Side-chain requirements of a minibinder against an HTH hxlR-type domain-containing protein

The site on this HTH hxlR-type domain-containing protein from Pseudomonadota is largely helical and mixes aromatic and aliphatic side chains with charged ones. A binder must cover nonpolar surface without stranding polar groups away from water. All structures and effects below are computed predictions and may not match real binding.

Target sequence: MRDVLDRIGDQWSMLVLSSLWEGTKRFNELGRQIGDISKQMLSRTLRRLEQDGFVRRTVYAEVPPRVEYELTDLGRSFMEPMRALVVWADENHAAIRAARNHYQD

Starting 79-residue binder: SSSFFLDLTRSLIREARFKAERMAREGASRARIEELEKVVRDVIKVEERYAAPHPDADPDEIRSQIDALREILEILASQ

Predicted structure:
């Protein structure tokens, strides 16, 4: 069985979505929680998820501006069945569990 | 440019089909079959919700994915 997340080449999207499942976060909070993501990759990932409608970006008019990210209703509805599908794919192959470093606590 | 959602879902559909086909060959409990059926139906709902706010999304790809998900449901229903 193939490692589905590795084959799509964007393991960071699932980590960002999982972090936002816990609640609204700022950019640096997301970076710290994921741990090994570069700032450039995190910014690219957030922009892509916003474009797909899974993440909402809110800018508060402060000095400096405060930016927060949260899951949209679509993003929440996506996470439940997609997590379940990943579990089923993992049951097909033990290698998915062994390669799940991007799901670390 | 390709959508993260469509790319990930395409791959996950193939894994779900593989699982459904294996369950059909080897047998599976009714509870396990119903669990996968629910997940597949929920993914169809996400596909339909995704299409509405993204009119520029590839409608042929979305339709192809929904059709593939329905085929998985047919495999599971044959149990």

Each mutant is built on the best design so far, the incumbent. Mutations are always in the binder.

In K19->A + R49->E, the original lysine lies against target W88 and N92 and forms a salt bridge with E91, while the arginine hydrogen-bonds to target S77. Versus the incumbent, this mutant is predicted to bind about equally well, and it is not retained. A19 still touches target W88 and E49 meets F78, suggesting that the lost polar interactions are dispensable or compensated.

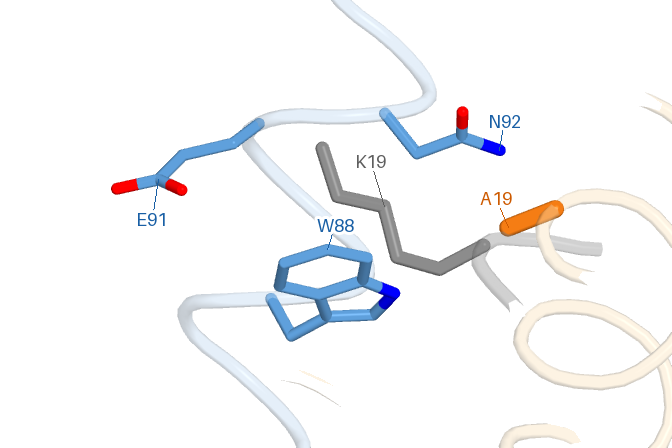
K19->A beside target W88, E91 and N92, with the old side chain gray, the new one orange and target residues blue. Each close-up shows one of several predicted models, with close polar atoms joined by dashes; the description keeps to bonds found in a majority of the models.

V39->I + V46->Y enlarges valines that contact target A84 and L85, and target F78, respectively. The predicted annotation is affinity-reducing. The mutant cannot be placed reliably on the target, so crowding along binder helix 2 is only a possible explanation.

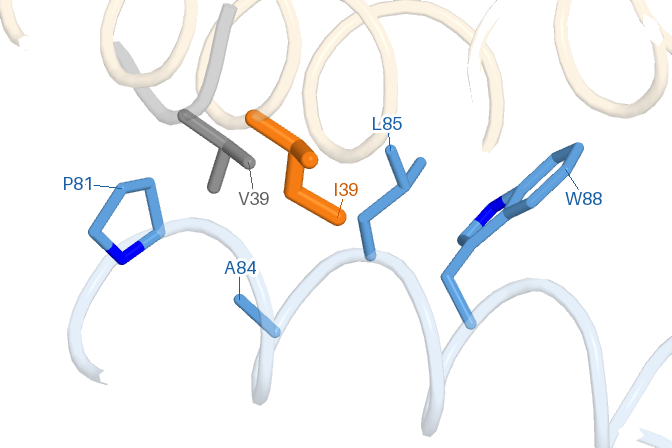
V39->I with target P81, A84, L85 and W88.

E15->V + K19->L replaces a glutamate that pairs with target R7, touches A89 and hydrogen-bonds to N92, along with the lysine bridging to target E91. The thing to know about this pair is that it weakens the modelled interaction. No dependable binding geometry emerges. Because an earlier mutant tolerates losing K19, the loss of E15's polar contacts is the likelier cause, although L19 may contribute.

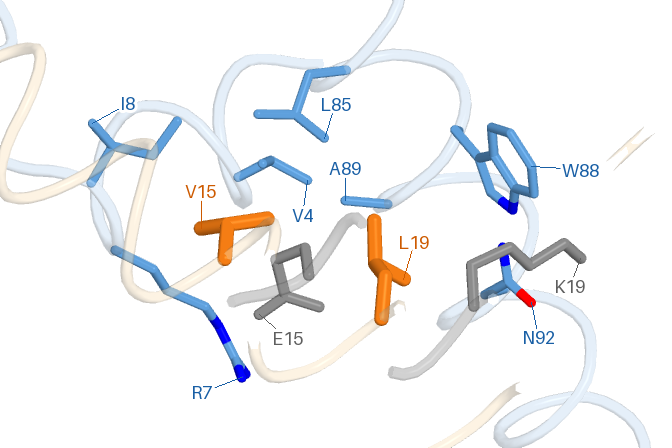
E15->V + K19->L with target R7, W88, A89 and N92.

V43->L + P53->L changes a valine resting on target P81 and a proline with no stable target contact. These mutations are expected to raise affinity greatly, and the mutant becomes the incumbent. L43 reaches target F78, as binder T9 and L12 now do, and L53 grazes target L74. Better burial of F78 and removal of a proline from helix 2 could each help.

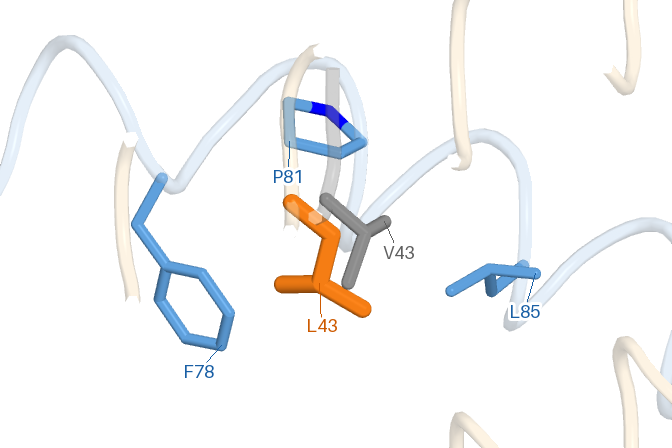
V43->L with target F78, P81 and L85.

In L12->K + V46->I, the leucine starts among target F78, M82 and L85, and the valine against S77 and F78. Versus the incumbent, the mutant is predicted to bind far worse. Its contacts are uncertain, but burying a charge among those nonpolar side chains is probably costly. The share due to I46 is unknown.

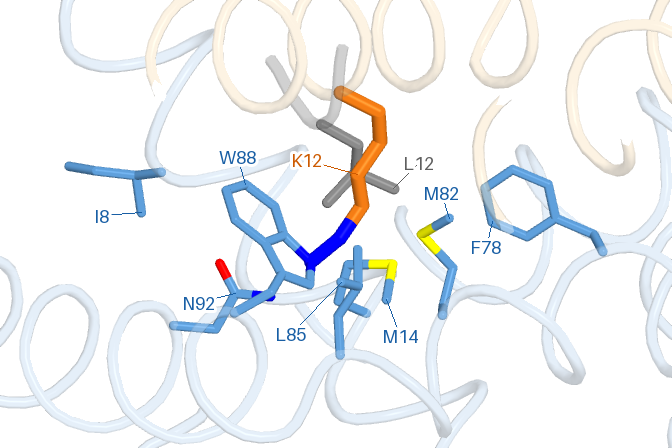
L12->K with target residues including F78, M82 and L85.

R22->K + Y50->Q alters an arginine that skims target A95 and a tyrosine that hydrogen-bonds to target D52 and covers D52 and F54. The computed annotation is strongly affinity-reducing. K22 brushes target N92, while Q50 bonds to the D52 backbone and touches F54 and L74. Binder F4 loses target L17 and F54, so the tyrosine ring may support the neighbouring aromatic packing.

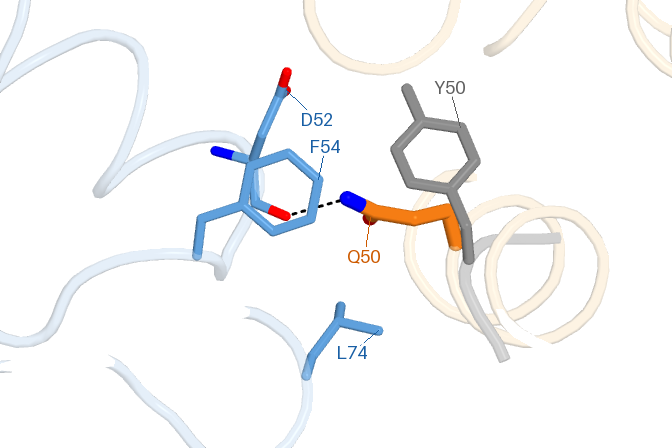
Y50->Q with target D52, F54 and L74.

F4->L + F5->Y changes adjacent rings: F4 contacts target D10, S13, L17, L49, F54 and F78, and F5 shares F54 and F78. The main point is that the pair weakens the predicted interaction. Both positions keep their backbone hydrogen bonds to target D52, but neither reaches F78, and L4 also loses L17 and F54. The phenylalanines apparently fill this hydrophobic region more completely.

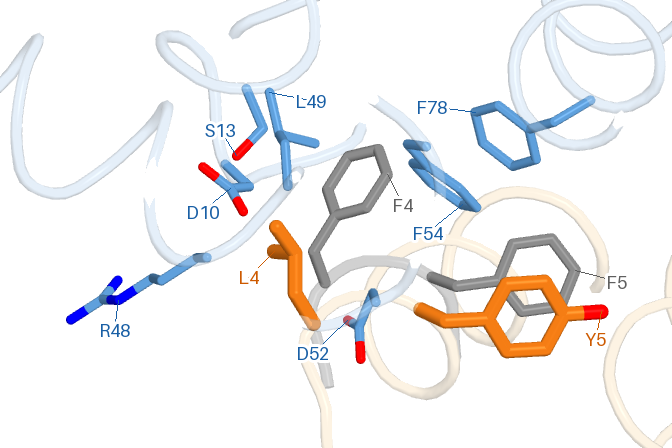
F4->L + F5->Y with target S13, R48, L49, D52, F54 and F78.

In F18->Q + V39->A, the phenylalanine initially lies on target N92 and I96, and the valine on P81, L85 and W88. The mutations are expected to leave affinity roughly intact, and the incumbent stays. Q18 only grazes target N92, and A39 retains L85. Binder M23 and R32 gain contact with target W88, perhaps offsetting the losses.

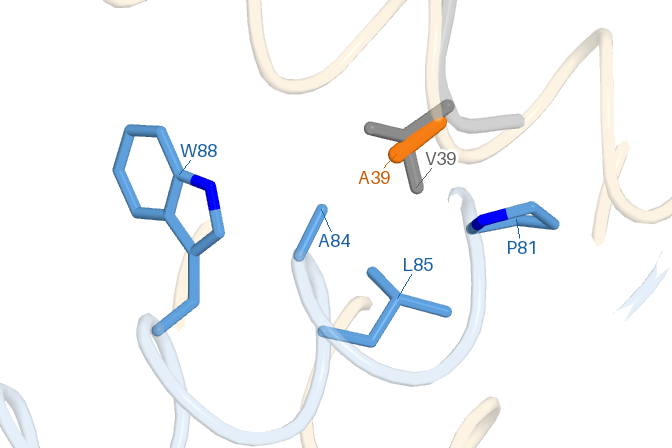
V39->A with target P81, A84, L85 and W88.

L8->F + V46->A enlarges a leucine touching target I8, M14 and F78 and trims the valine on S77 and F78. Against the incumbent, predicted binding is far worse. F8 adds target M82, but A46 loses F78, and binder S3 and F5 lose their hydrogen bonds to target D52. The ring may displace the start of helix 1 while the alanine leaves a gap.

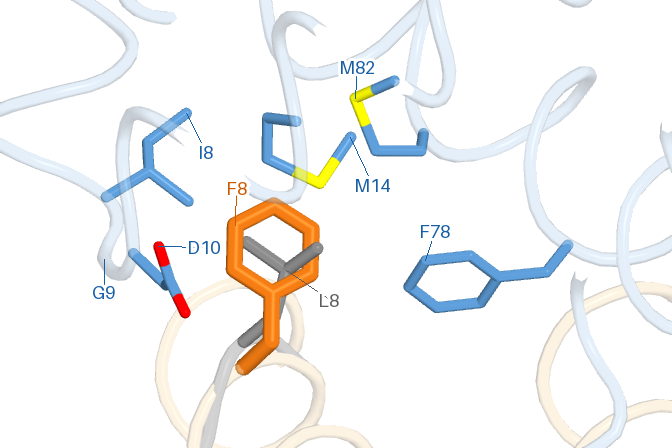
L8->F with target I8, M14, F78 and M82.

F4->L + L36->E removes the ring lodged among target L17, L49, F54 and F78, together with a leucine on target W88. The predicted annotation is strongly affinity-reducing. No trustworthy complex is obtained. A carboxylate beside the tryptophan plausibly compounds the loss of aromatic packing at position 4.

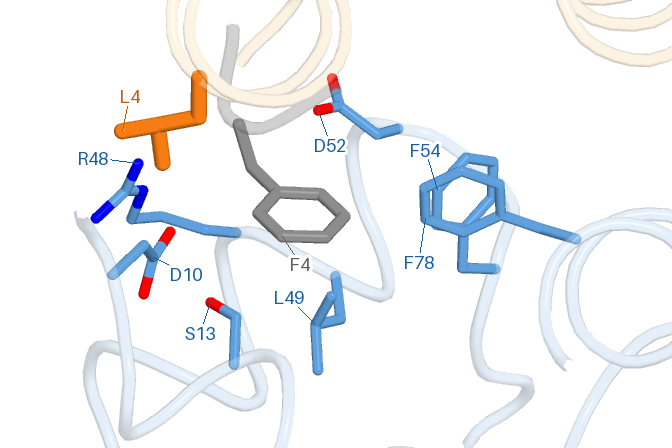
F4->L laid onto the earlier design's pose, with target S13, L49, F54 and F78.

L12->A + V46->A shortens the leucine on target F78, M82 and L85 and the valine on S77 and F78. What matters is that this weakens the modelled interaction. A12 keeps only target M82 and A46 only S77, so poorer coverage of F78 is a likely cause.

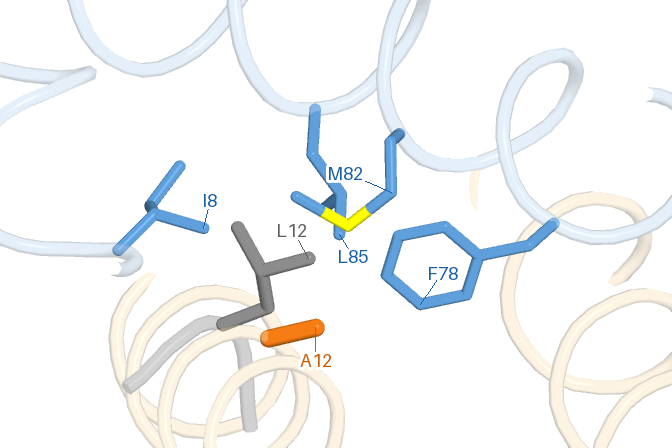
L12->A with target I8, F78, M82 and L85.

In L8->T + V39->A, the outgoing leucine contacts target I8, M14 and F78, and the valine contacts P81, L85 and W88. The pair is expected to raise affinity and is carried forward. T8 touches the same partners lightly, and A39 keeps target L85. Binder F4 gains target M14, binder D7 pairs with target R48, and binder M23 meets target W88. Less bulk may let the helices settle. The earlier neutral mutant containing A39 points toward T8, without isolating it.

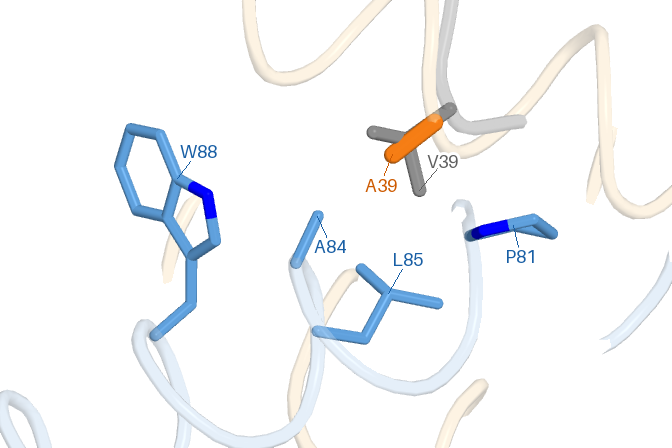
V39->A with target P81, A84, L85 and W88.

S3->A + L53->F replaces a loop serine hydrogen-bonded to target D52 and a leucine against target L74. Versus the incumbent, the mutant is predicted to bind worse. A3 has no lasting contact, F53 still reaches only target L74, and binder D7 loses its salt bridge. The larger ring seemingly offers nothing to repay the missing hydrogen bond.

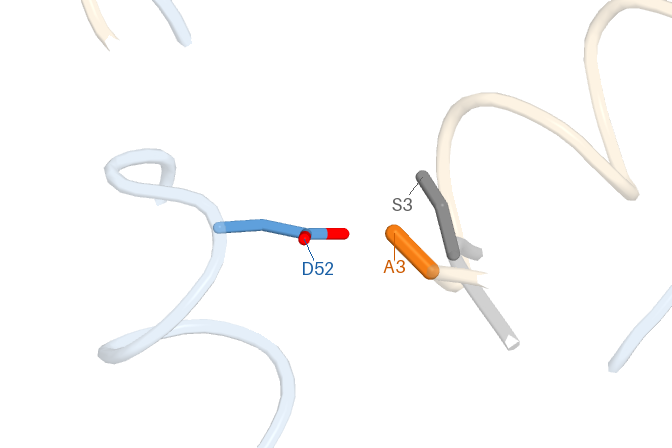
S3->A with target D52.

R32->I + D42->M exchanges an arginine that lies on target W88 and pairs with E91, and an aspartate on target P81. The computed annotation is affinity-reducing. M42 adds target E80, but I32 disengages, and binder M23 and L36 lose target W88. The arginine's length and charge may hold this end of the interface together.

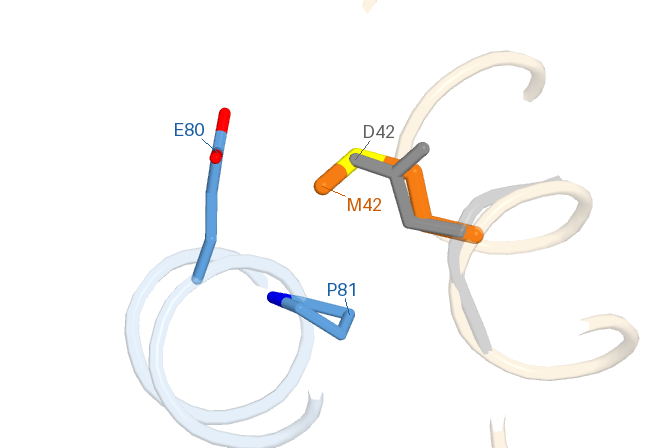
D42->M with target E80 and P81.

In K19->A + S78->R, the lysine touches target W88 and bridges to E91, whereas the serine in helix 3 has no persistent target contact. The thing to know is that the pair strengthens the predicted interaction, making this the incumbent. A19 keeps target W88, binder R22 gains target A95, and R78 stays out of steady contact. These contacts do not readily explain the gain, and neither mutation is tested alone.

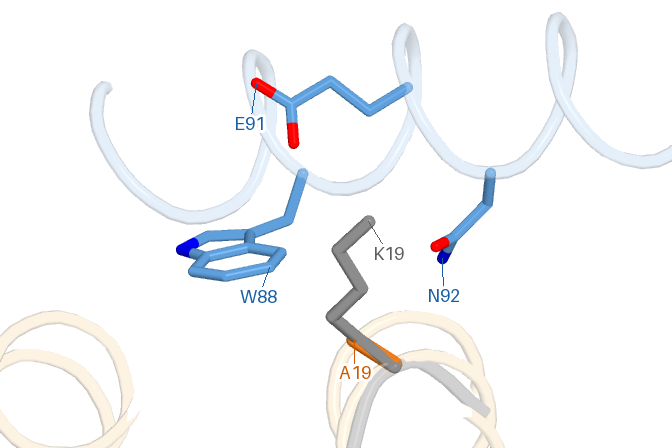
K19->A with target W88, E91 and N92.

A19->T + R49->I changes the alanine on target W88 and an arginine that brushes target L74 and S77. These mutations are expected to lower affinity. T19 adds a hydrogen bond to target N92 and I49 rests on L74, while binder R22 loses target A95. The new bond may not repay the cost of shedding water, but the cause is unclear.

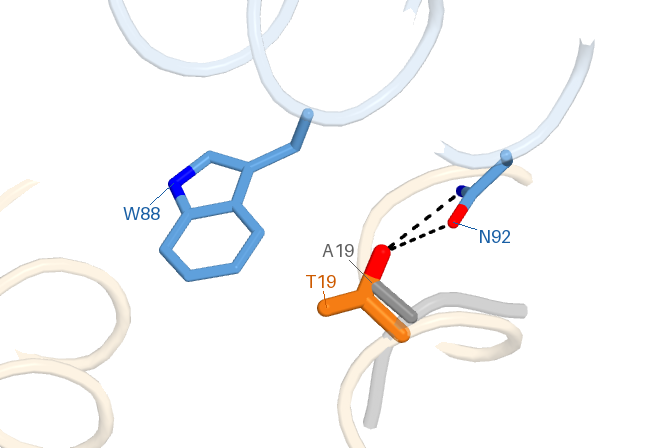
A19->T with target W88 and N92.

The best design overall carries L8->T + K19->A + V39->A + V43->L + P53->L + S78->R. It is predicted to bind far better than the start, with a confidently modelled interface.

Final binder: SSSFFLDTTRSLIREARFAAERMAREGASRARIEELEKAVRDLIKVEERYAALHPDADPDEIRSQIDALREILEILARQ

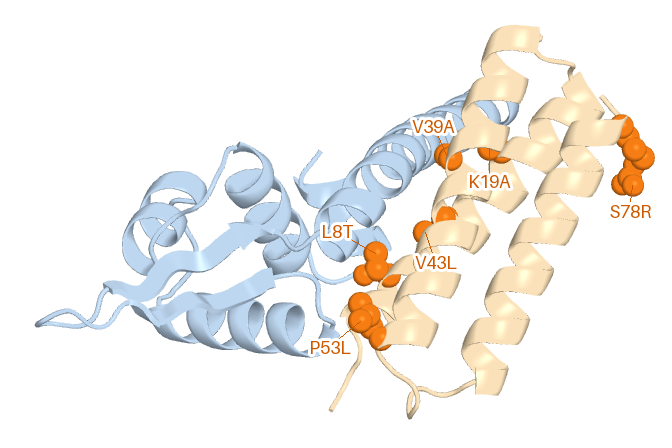
The final complex, with the target pale blue, the binder pale orange and side chains that differ from the start as orange spheres.

The predictions favor close nonpolar coverage of target F78 and its surroundings: phenylalanines at binder positions 4 and 5, leucines at 12 and 43, and valine at 46, with leucine at 53 beside target L74. Around this core they favor matched polar groups, with binder S3 and Y50 bonding to target D52, binder E15 to target N92, and binder R32 to target E91. Binder L36 and R32 help cover target W88.

Small side chains suit binder positions 8, 19 and 39, although paired mutations leave individual contributions uncertain. The predictions argue against charge at 12 or 36, added bulk at 8 or 46, and loss of the rings at 4 or 50. They do not reward an extra contact that comes at the expense of the packing or hydrogen bonds around it.